# Side-chain replacements in a minibinder against a Syntrophomonadaceae thioesterase

The site on this thioesterase superfamily protein posed a problem of mixed chemistry. Its strands exposed nonpolar side chains and backbone groups amid charged residues, mostly basic, so a binder had to cover a greasy surface while accommodating the charges around it. All structures and binding effects described here were computed, and none was measured.

Target sequence: MSRTVNLRHIEALIPLLNRSPYFQLLSMRMCALGKGFCRLEVDLERKHFNPFGSVHGGLCASLIDTAAYWAVYCDLPEEIGITSLDVTVDFVAPAQKGRLVVEGKSIRCGKTVCLALASVNDQDGKLIARGNSKMIVLAGRSISADVVSFLESDPLPPKFLS

Starting binder, 71 residues: MSFDDDDFTEEELDELLKRAQKKFKDMGLTAEEFEANLEYLRKIKEENGSLSKADQAFFKAFQLLLRQAKN

In silico complex, binder last:
Amino acid sequence: MSRTVNLRHIEALIPLLNRSPYFQLLSMRMCALGKGFCRLEVDLERKHFNPFGSVHGGLCASLIDTAAYWAVYCDLPEEIGITSLDVTVDFVAPAQKGRLVVEGKSIRCGKTVCLALASVNDQDGKLIARGNSKMIVLAGRSISADVVSFLESDPLPPKFLS
Amino acid sequence: MSFDDDDFTEEELDELLKRAQKKFKDMGLTAEEFEANLEYLRKIKEENGSLSKADQAFFKAFQLLLRQAKN
Repeated sequence: MSRTVNLRHIEALIPLLNRSPYFQLLSMRMCALGKGFCRLEVDLERKHFNPFGSVHGGLCASLIDTAAYWAVYCDLPEEIGITSLDVTVDFVAPAQKGRLVVEGKSIRCGKTVCLALASVNDQDGKLIARGNSKMIVLAGRSISADVVSFLESDPLPPKFLS
Repeated sequence: MSFDDDDFTEEELDELLKRAQKKFKDMGLTAEEFEANLEYLRKIKEENGSLSKADQAFFKAFQLLLRQAKN
């Protein structure tokens, strides 16, 4: 039986991620993070656009990669990390303004391989892009410890309730 | 359920293993890291009585990488 995620861990982690360099660079925000899922949002700015005035495909790819990664986070034991092997993106429709809503969903988190999907929708629910990622489980790593170390934050509460 | 039951054919798993091994080498994983992954999978085998087909394949890959790292 899987262990219960500690909500205090998640509440401390989300602000930490939201001030991290790449989150700041793209102005993306983690809004929710839990067992098998995450949600990001981006309020579109001129910096997000390709030379034709539509959301750059690279932003969508970054959002999908990020959402797929964090969607499996709560499925993993505390002293277990992952590394991404790929990200695959289908570009479905343009977007020119407003907010992107990004949802990641864990499909499988095995002992060695994790698979997750992610979708990017506009605020009206129109599908803009979708994708997936395969990730490899690596023992002897800790995602949260690496985040704390890089961002020089206070320690996080335990990931799981005892 | 394991990935073997739902997600990968044998051919797909073999391709995934090749890509993973290359990634591990490019990342510069150490002998200690390969040993940690072997111990993790041993504990899973003890708890479940067996490893899935995919988990066994990764176990073998970590064994090979560990031997190469010690040489």

Each design was compared with the reference, the best design up to that point. Replacements and the residues they replaced belong to the binder, and their partners are marked as the target's.

## S2D+D7E+N37Q

Ser2 had no steady contact, and Asp7 formed a salt bridge with target Arg108. Asn37, in helix 2, lay against target Leu138 and Ala139, hydrogen-bonding to the latter's backbone. The replacements yielded a looser predicted binder. Asp2 stayed free, Glu7 kept the bridge, and Gln37 added a backbone bond to target Val137. However, binder Leu16 and Asp55 lost packing, suggesting that the longer side chains disturbed the fit.

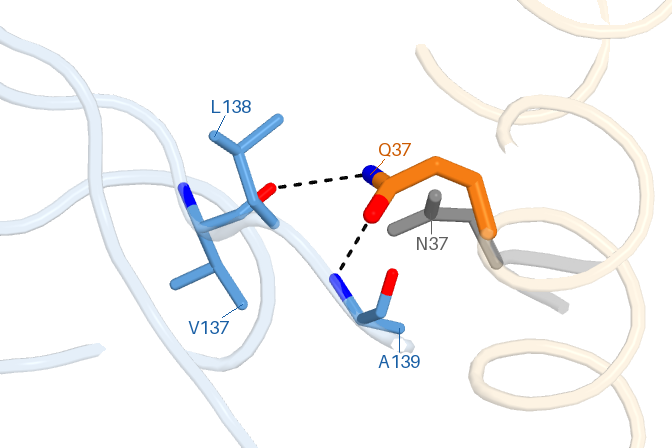
N37Q beside target Val137, Leu138 and Ala139, with the old side chain gray, the new one orange and target residues blue. In every panel, a dashed line is a polar contact in that particular model; a bond that most other predictions lack is treated as absent in the text.

## D4Y+D7E+N37Q

Here the same replacements at Asp7 and Asn37 accompanied one at Asp4, which had no lasting partner. The modelled hold on the target was looser. Tyr4 and Glu7 only grazed target Arg108, and binder Asp55 lost packing on target Thr112. The missing salt bridge may have outweighed new backbone bonds from binder Gln37 and Tyr40.

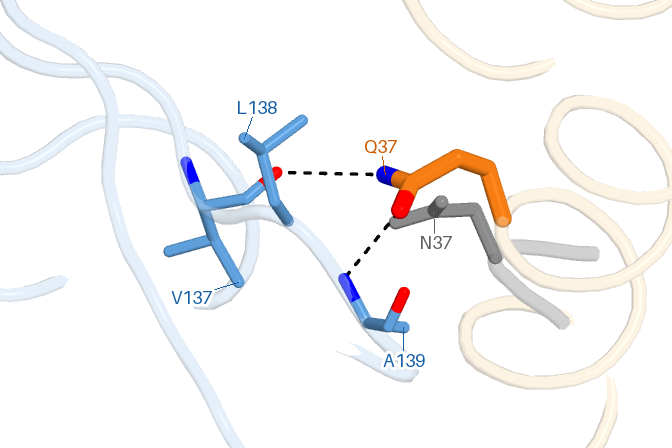
N37Q with target Val137, Leu138 and Ala139.

## F3Y+L41N

Phe3, in the N-terminal loop, rested on target Arg108 and Leu115, and Leu41 on target Thr112. The variant showed a large loss in predicted affinity and could not be placed reliably. Both replacements added polarity at packing positions, which may have made burial costly.

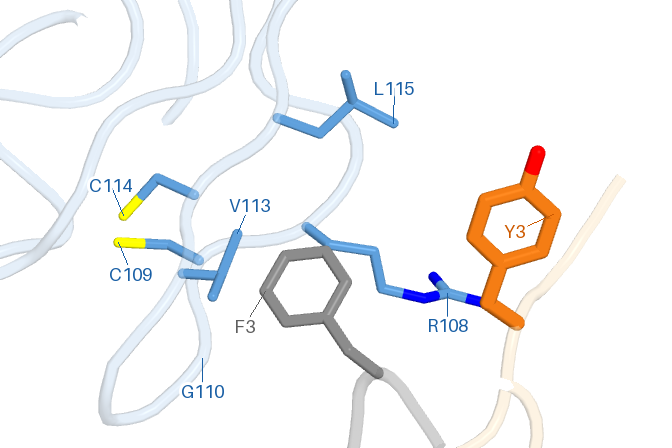
F3Y overlaid on the reference pose, near target Arg108, Val113 and Leu115.

## L16I+R19K

In helix 1, Leu16 touched target Leu85, Val113 and Lys134, while Arg19 paired with target Asp86 but sat near the like-charged Lys134. This pair yielded a tighter predicted binder and became the reference. Ile16 touched only target Lys134. Lys19 kept the bridge and packed on target Leu85, perhaps fitting better between the neighboring charges.

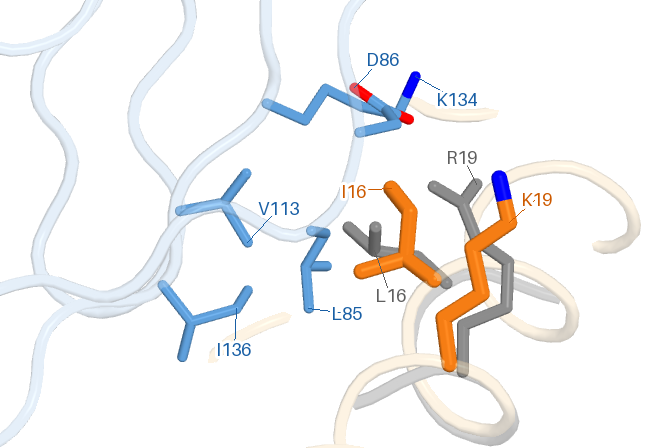
L16I and R19K with target Leu85, Asp86, Val113 and Lys134.

## M1S+D4Y+A61L

Met1, Asp4 and Ala61 all lacked steady target contacts. The computed hold tightened, and the replacements were carried forward. Only Tyr4 gained a partner, target Arg108, whose flat guanidinium group suits an aromatic ring, but its contribution was not isolated.

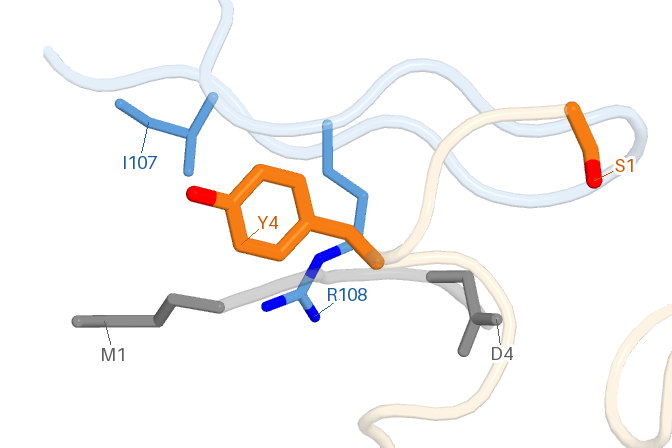
D4Y and M1S with target Ile107 and Arg108.

## I16D+I44V+A54V

Ile16 packed on target Lys134 and Ile44 on target Lys111, while Ala54 brushed target Thr112. Predicted affinity fell. Val44 kept its contact and Val54 remained marginal. Asp16 bridged to target Lys134 but approached target Asp86, and the binder's loop lost its hold on target Arg108 and Val113 through Asp7 and Phe8. Repulsion between the acids may have contributed.

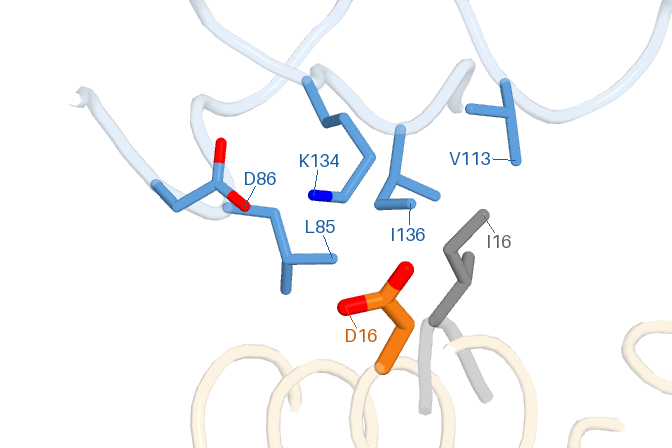
I16D with target Leu85, Asp86 and Lys134.

## S1M+F8Y+D55N

Ser1 was free, Phe8 lay on target Arg108 and Val113, and Asp55 packed on target Lys111 and Thr112, hydrogen-bonding to the threonine. The design was predicted to bind more loosely. Met1 skimmed target Lys111, Tyr8 kept only target Val113, and Asn55 only the hydrogen bond. Reduced packing was a plausible cause.

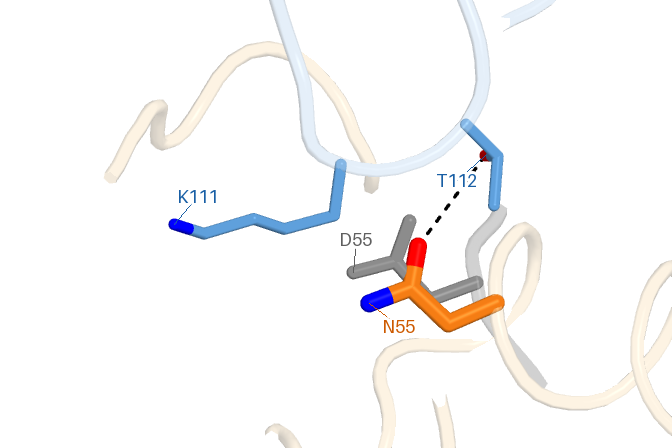
D55N with target Lys111 and Thr112.

## F8E+M27V+F58R

Besides Phe8, this design replaced Met27, which touched target Thr83, and Phe58, which extended from helix 3 over target Thr112, Val113 and Ile136. The modelled hold became far looser, with no dependable pose. Substituting charges for both rings probably left nonpolar surface poorly covered.

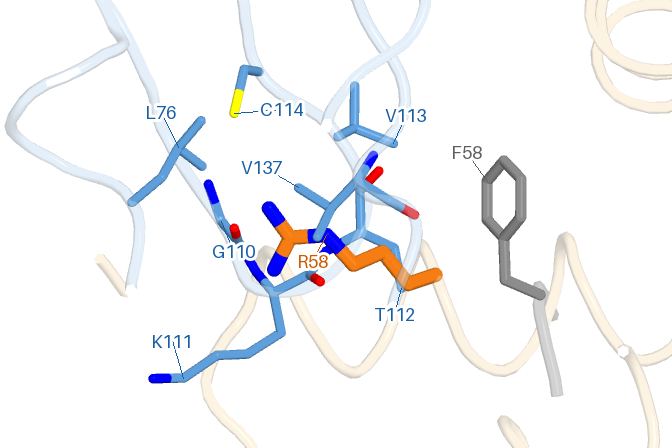
F58R overlaid on the reference pose, near target Thr112 and Val113.

## Y4D+I16L+I44V

Tyr4, Ile16 and Ile44 touched target Arg108, Lys134 and Lys111, respectively. Predicted affinity was essentially unchanged, and the reference stood. Asp4 lost its contact, Leu16 added target Val113, and Val44 kept its partner. Unless the effects cancelled, neither Tyr4 nor Ile16 was essential to the earlier gains.

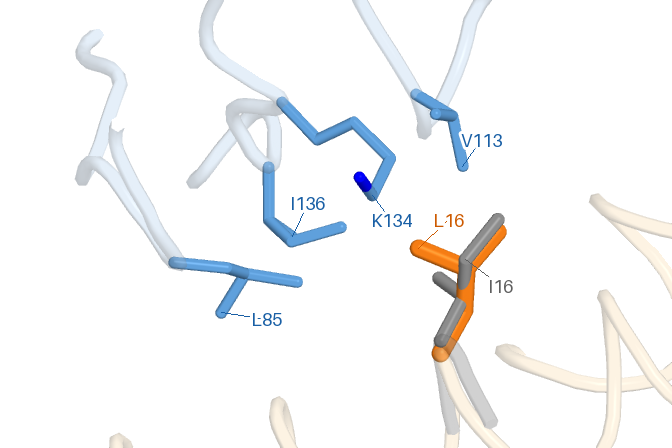
I16L with target Leu85, Val113, Lys134 and Ile136.

## F34Y+N37Q

Phe34 had no steady partner, whereas Asn37 engaged target Leu138 and Ala139. The replacements yielded a looser predicted binder. Tyr34 stayed free and Gln37 preserved the contacts. Binder Asp55 again lost packing on target Thr112, hinting at a small shift in the fit.

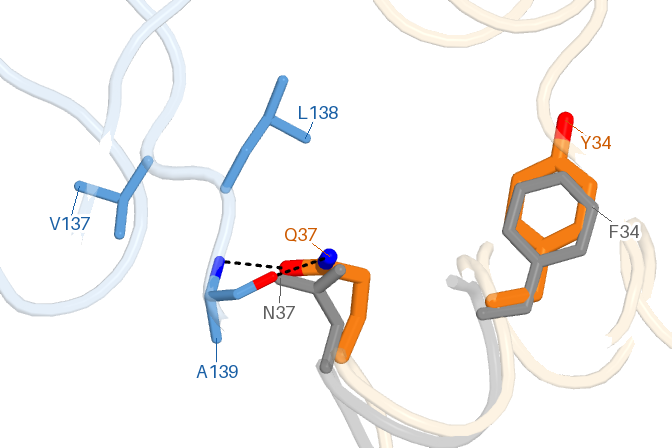
N37Q and F34Y with target Val137, Leu138 and Ala139.

## K23E+Y40R+F58L

Lys23 packed on target Thr83 and Leu85 and bonded to the backbone of target Ser84. Tyr40 touched target Ile80, Ala139 and the Lys111 backbone, and Phe58 covered target Thr112, Val113 and Ile136. The computed hold was much weaker, and no credible complex emerged. Glutamate cannot donate lysine's hydrogen bond, and the loss of both rings may have compounded this.

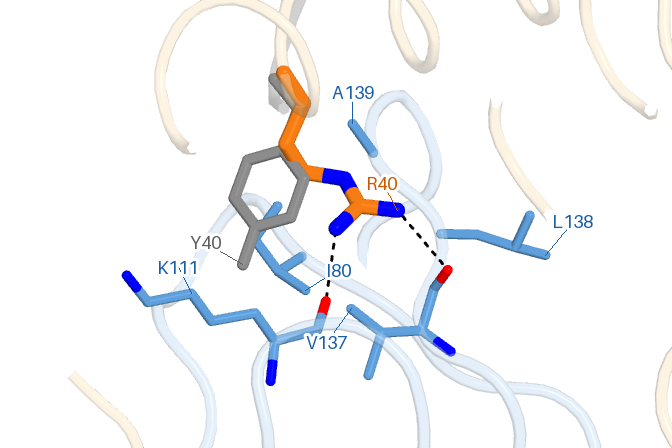
Y40R with target Ile80, Lys111 and Ala139.

## D5S+K23D+F62A

Asp5 grazed target Gly110, Lys23 lay along target Thr83 to Leu85, and Phe62 rested on target Leu138. Predicted affinity dropped sharply, leaving the pose uncertain. Aspartate lacks lysine's reach and donor group, and alanine probably left a gap, though the effects could not be separated.

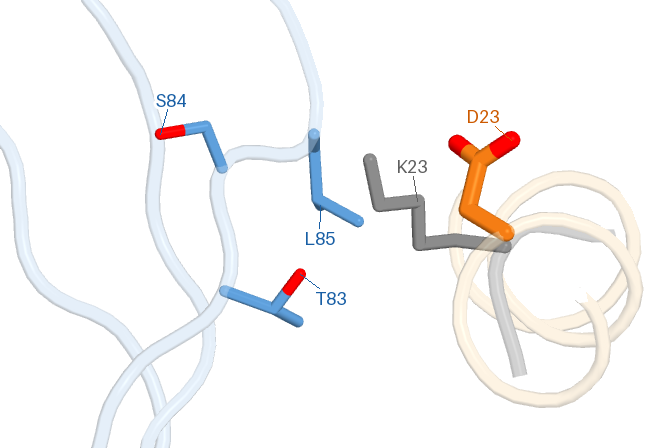
K23D overlaid on the reference pose, with target Thr83, Ser84 and Leu85.

## F24W+I44Q+F58W

Phe24 and Phe58 shared target Ile136, with Phe24 also on target Leu138, and Ile44 touched target Lys111. The result was a far looser predicted binder without a reliable pose. Two bulky indoles may have overcrowded the same patch.

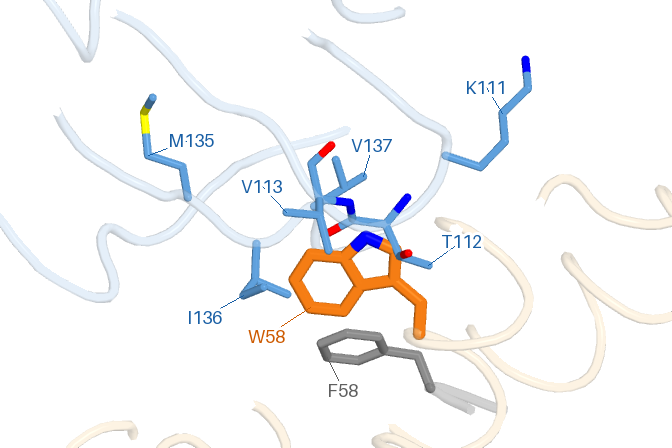
F58W overlaid on the reference pose, with target Thr112, Val113 and Ile136.

## F24L+A36I+D55Q

Phe24 covered target Ile136 and Leu138, Ala36 skimmed target Ala139 and Gly140, and Asp55 engaged target Lys111 and Thr112. The modelled hold was tighter, and this design became the reference. Leu24 kept both partners, Ile36 packed on target Ala139, and Gln55 on target Thr112. Binder Asp5 took over hydrogen bonding to that threonine, and binder Met27 reached target Leu138. The smaller leucine may have allowed closer seating, but no replacement was tested alone.

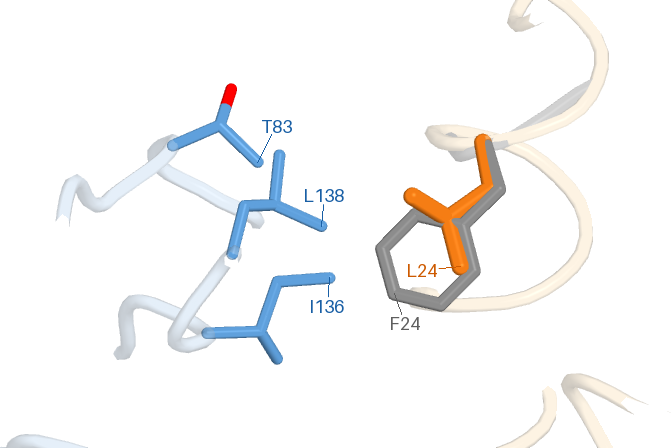
F24L with target Thr83, Ile136 and Leu138.

## S1E+D7W+F58L

Ser1 was unengaged, Asp7 bridged to target Arg108, and Phe58 spanned target Thr112, Val113 and Ile136. The variant lost predicted affinity. Glu1 stayed free, Trp7 packed on the arginine without pairing its charge, and Leu58 reached only the threonine. Either lost interaction could have been responsible.

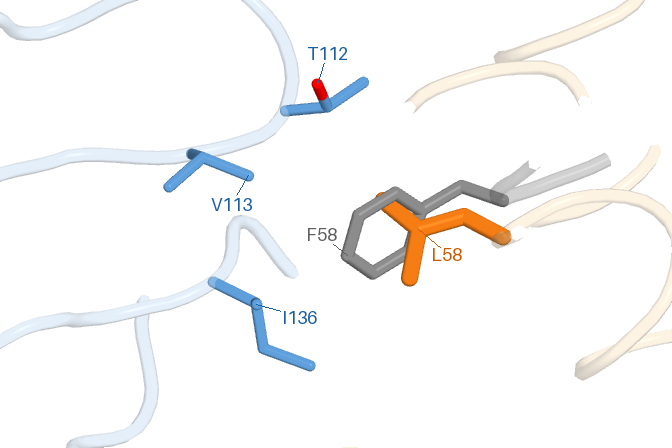
F58L with target Thr112, Val113 and Ile136.

## T30S+F58M+A69V

Phe58 was replaced again, alongside Thr30 and Ala69, which had no steady contacts. The design was predicted to bind about as well as the reference, which was retained. Ser30 and Val69 remained free, and Met58 touched only target Ile136. Since Leu58 had missed that residue, covering it may matter more than aromaticity.

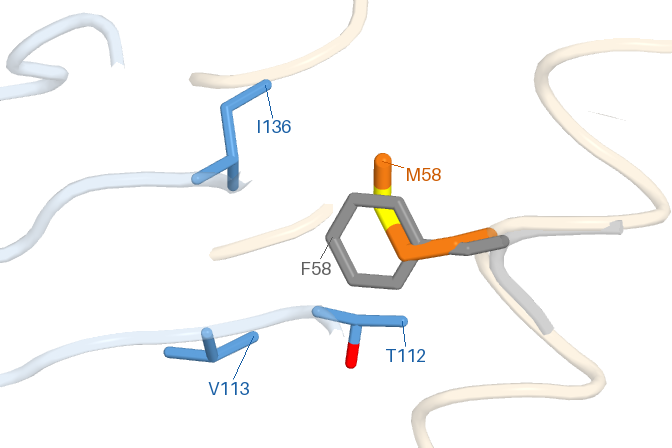
F58M with target Thr112, Val113 and Ile136.

## S2D+Q21K+N37Q

Ser2 and Gln21 lacked partners, while Asn37 held target Leu138 and Ala139. The computed hold was neither tighter nor looser. Asp2 and Lys21 stayed free and Gln37 kept the backbone bond, which apparently sufficed despite some lost packing elsewhere.

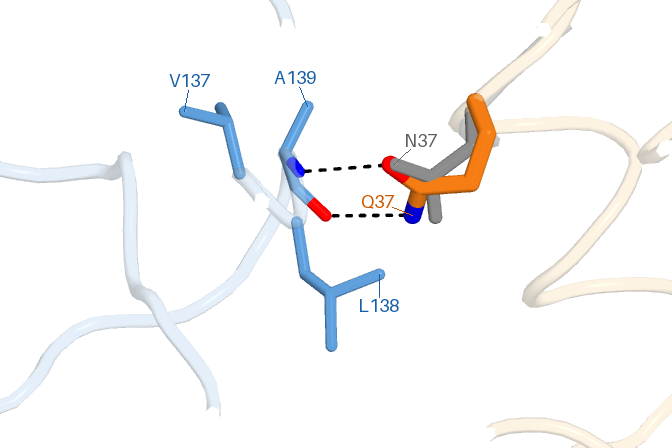
N37Q with target Val137, Leu138 and Ala139.

## D7E+D26A

Asp7 paired with target Arg108, and Asp26 had no steady contact. Predicted affinity stayed about the same. Ala26 remained free and Glu7 preserved the bridge, suggesting that either acid could serve.

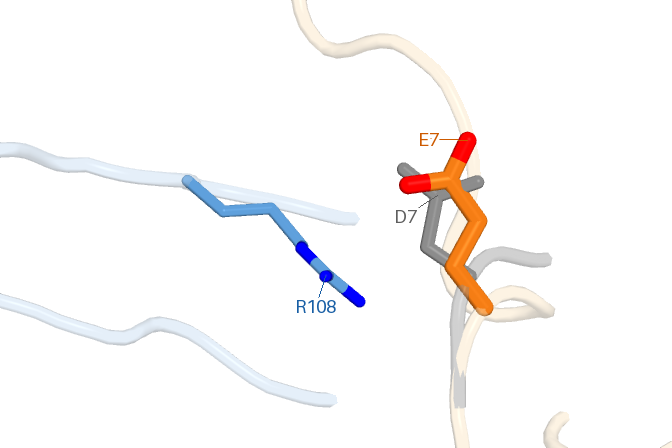
D7E with target Arg108.

## K18E+N37Q

Lys18 had no lasting partner, and Asn37 bonded to the backbone of target Ala139. The pair yielded a binder predicted to match the reference, which stayed in place. Glu18 was free and Gln37 kept the contacts, although binder Asp5 and Tyr40 lost hydrogen bonds. The contacts did not explain why this cost so little.

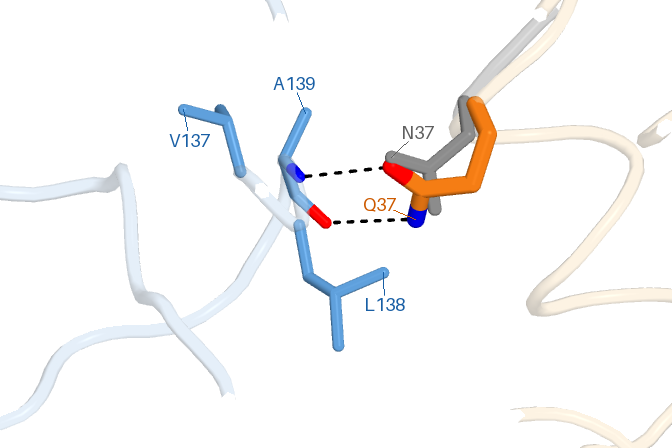
N37Q with target Val137, Leu138 and Ala139.

## The final design and what the target favored

The best design combined L16I+R19K, M1S+D4Y+A61L and F24L+A36I+D55Q. It had a confidently modelled interface and was predicted to bind far better than the starting binder.

Final sequence: SSFYDDDFTEEELDEILKKAQKKLKDMGLTAEEFEINLEYLRKIKEENGSLSKAQQAFFKLFQLLLRQAKN

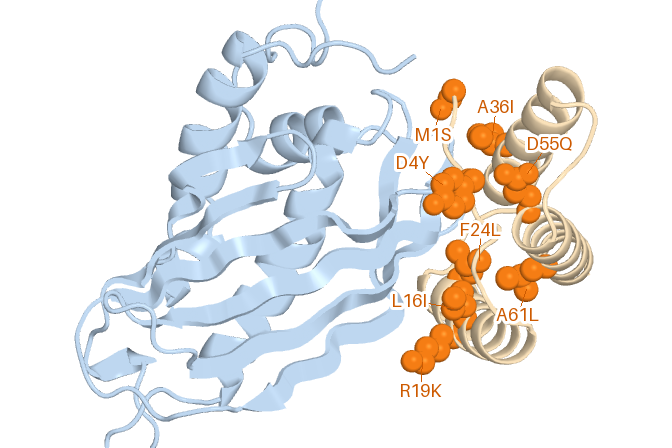
The final complex, with the target pale blue, the binder pale orange and side chains differing from the start as orange spheres.

The predictions favored nonpolar cover of target Leu85, Val113, Ile136 and Leu138, supplied by binder Phe8, Ile16, Ala20, Leu24, Met27, Phe58 and Phe62. Leucine also served at position 16 and methionine at 58. Binder Ile36, Ile44 and Gln55 extended the packing to target Ala139, Lys111 and Thr112.

Around this core, the favored designs placed acids at binder positions 7 and 33, opposite target Arg108 and Arg141, and lysine at 19, opposite target Asp86. Binder Asp5, Lys23, Asn37 and Tyr40 bonded to the target backbone. Glutamine at 37 was at best neutral in the combinations tried.

The predictions disfavored designs with charges at binder positions 8, 16, 40 or 58, acids at 23, paired tryptophans at 24 and 58, or added polarity at 3 and 41. Because these replacements came in groups, each warning applies most firmly to the combination tested.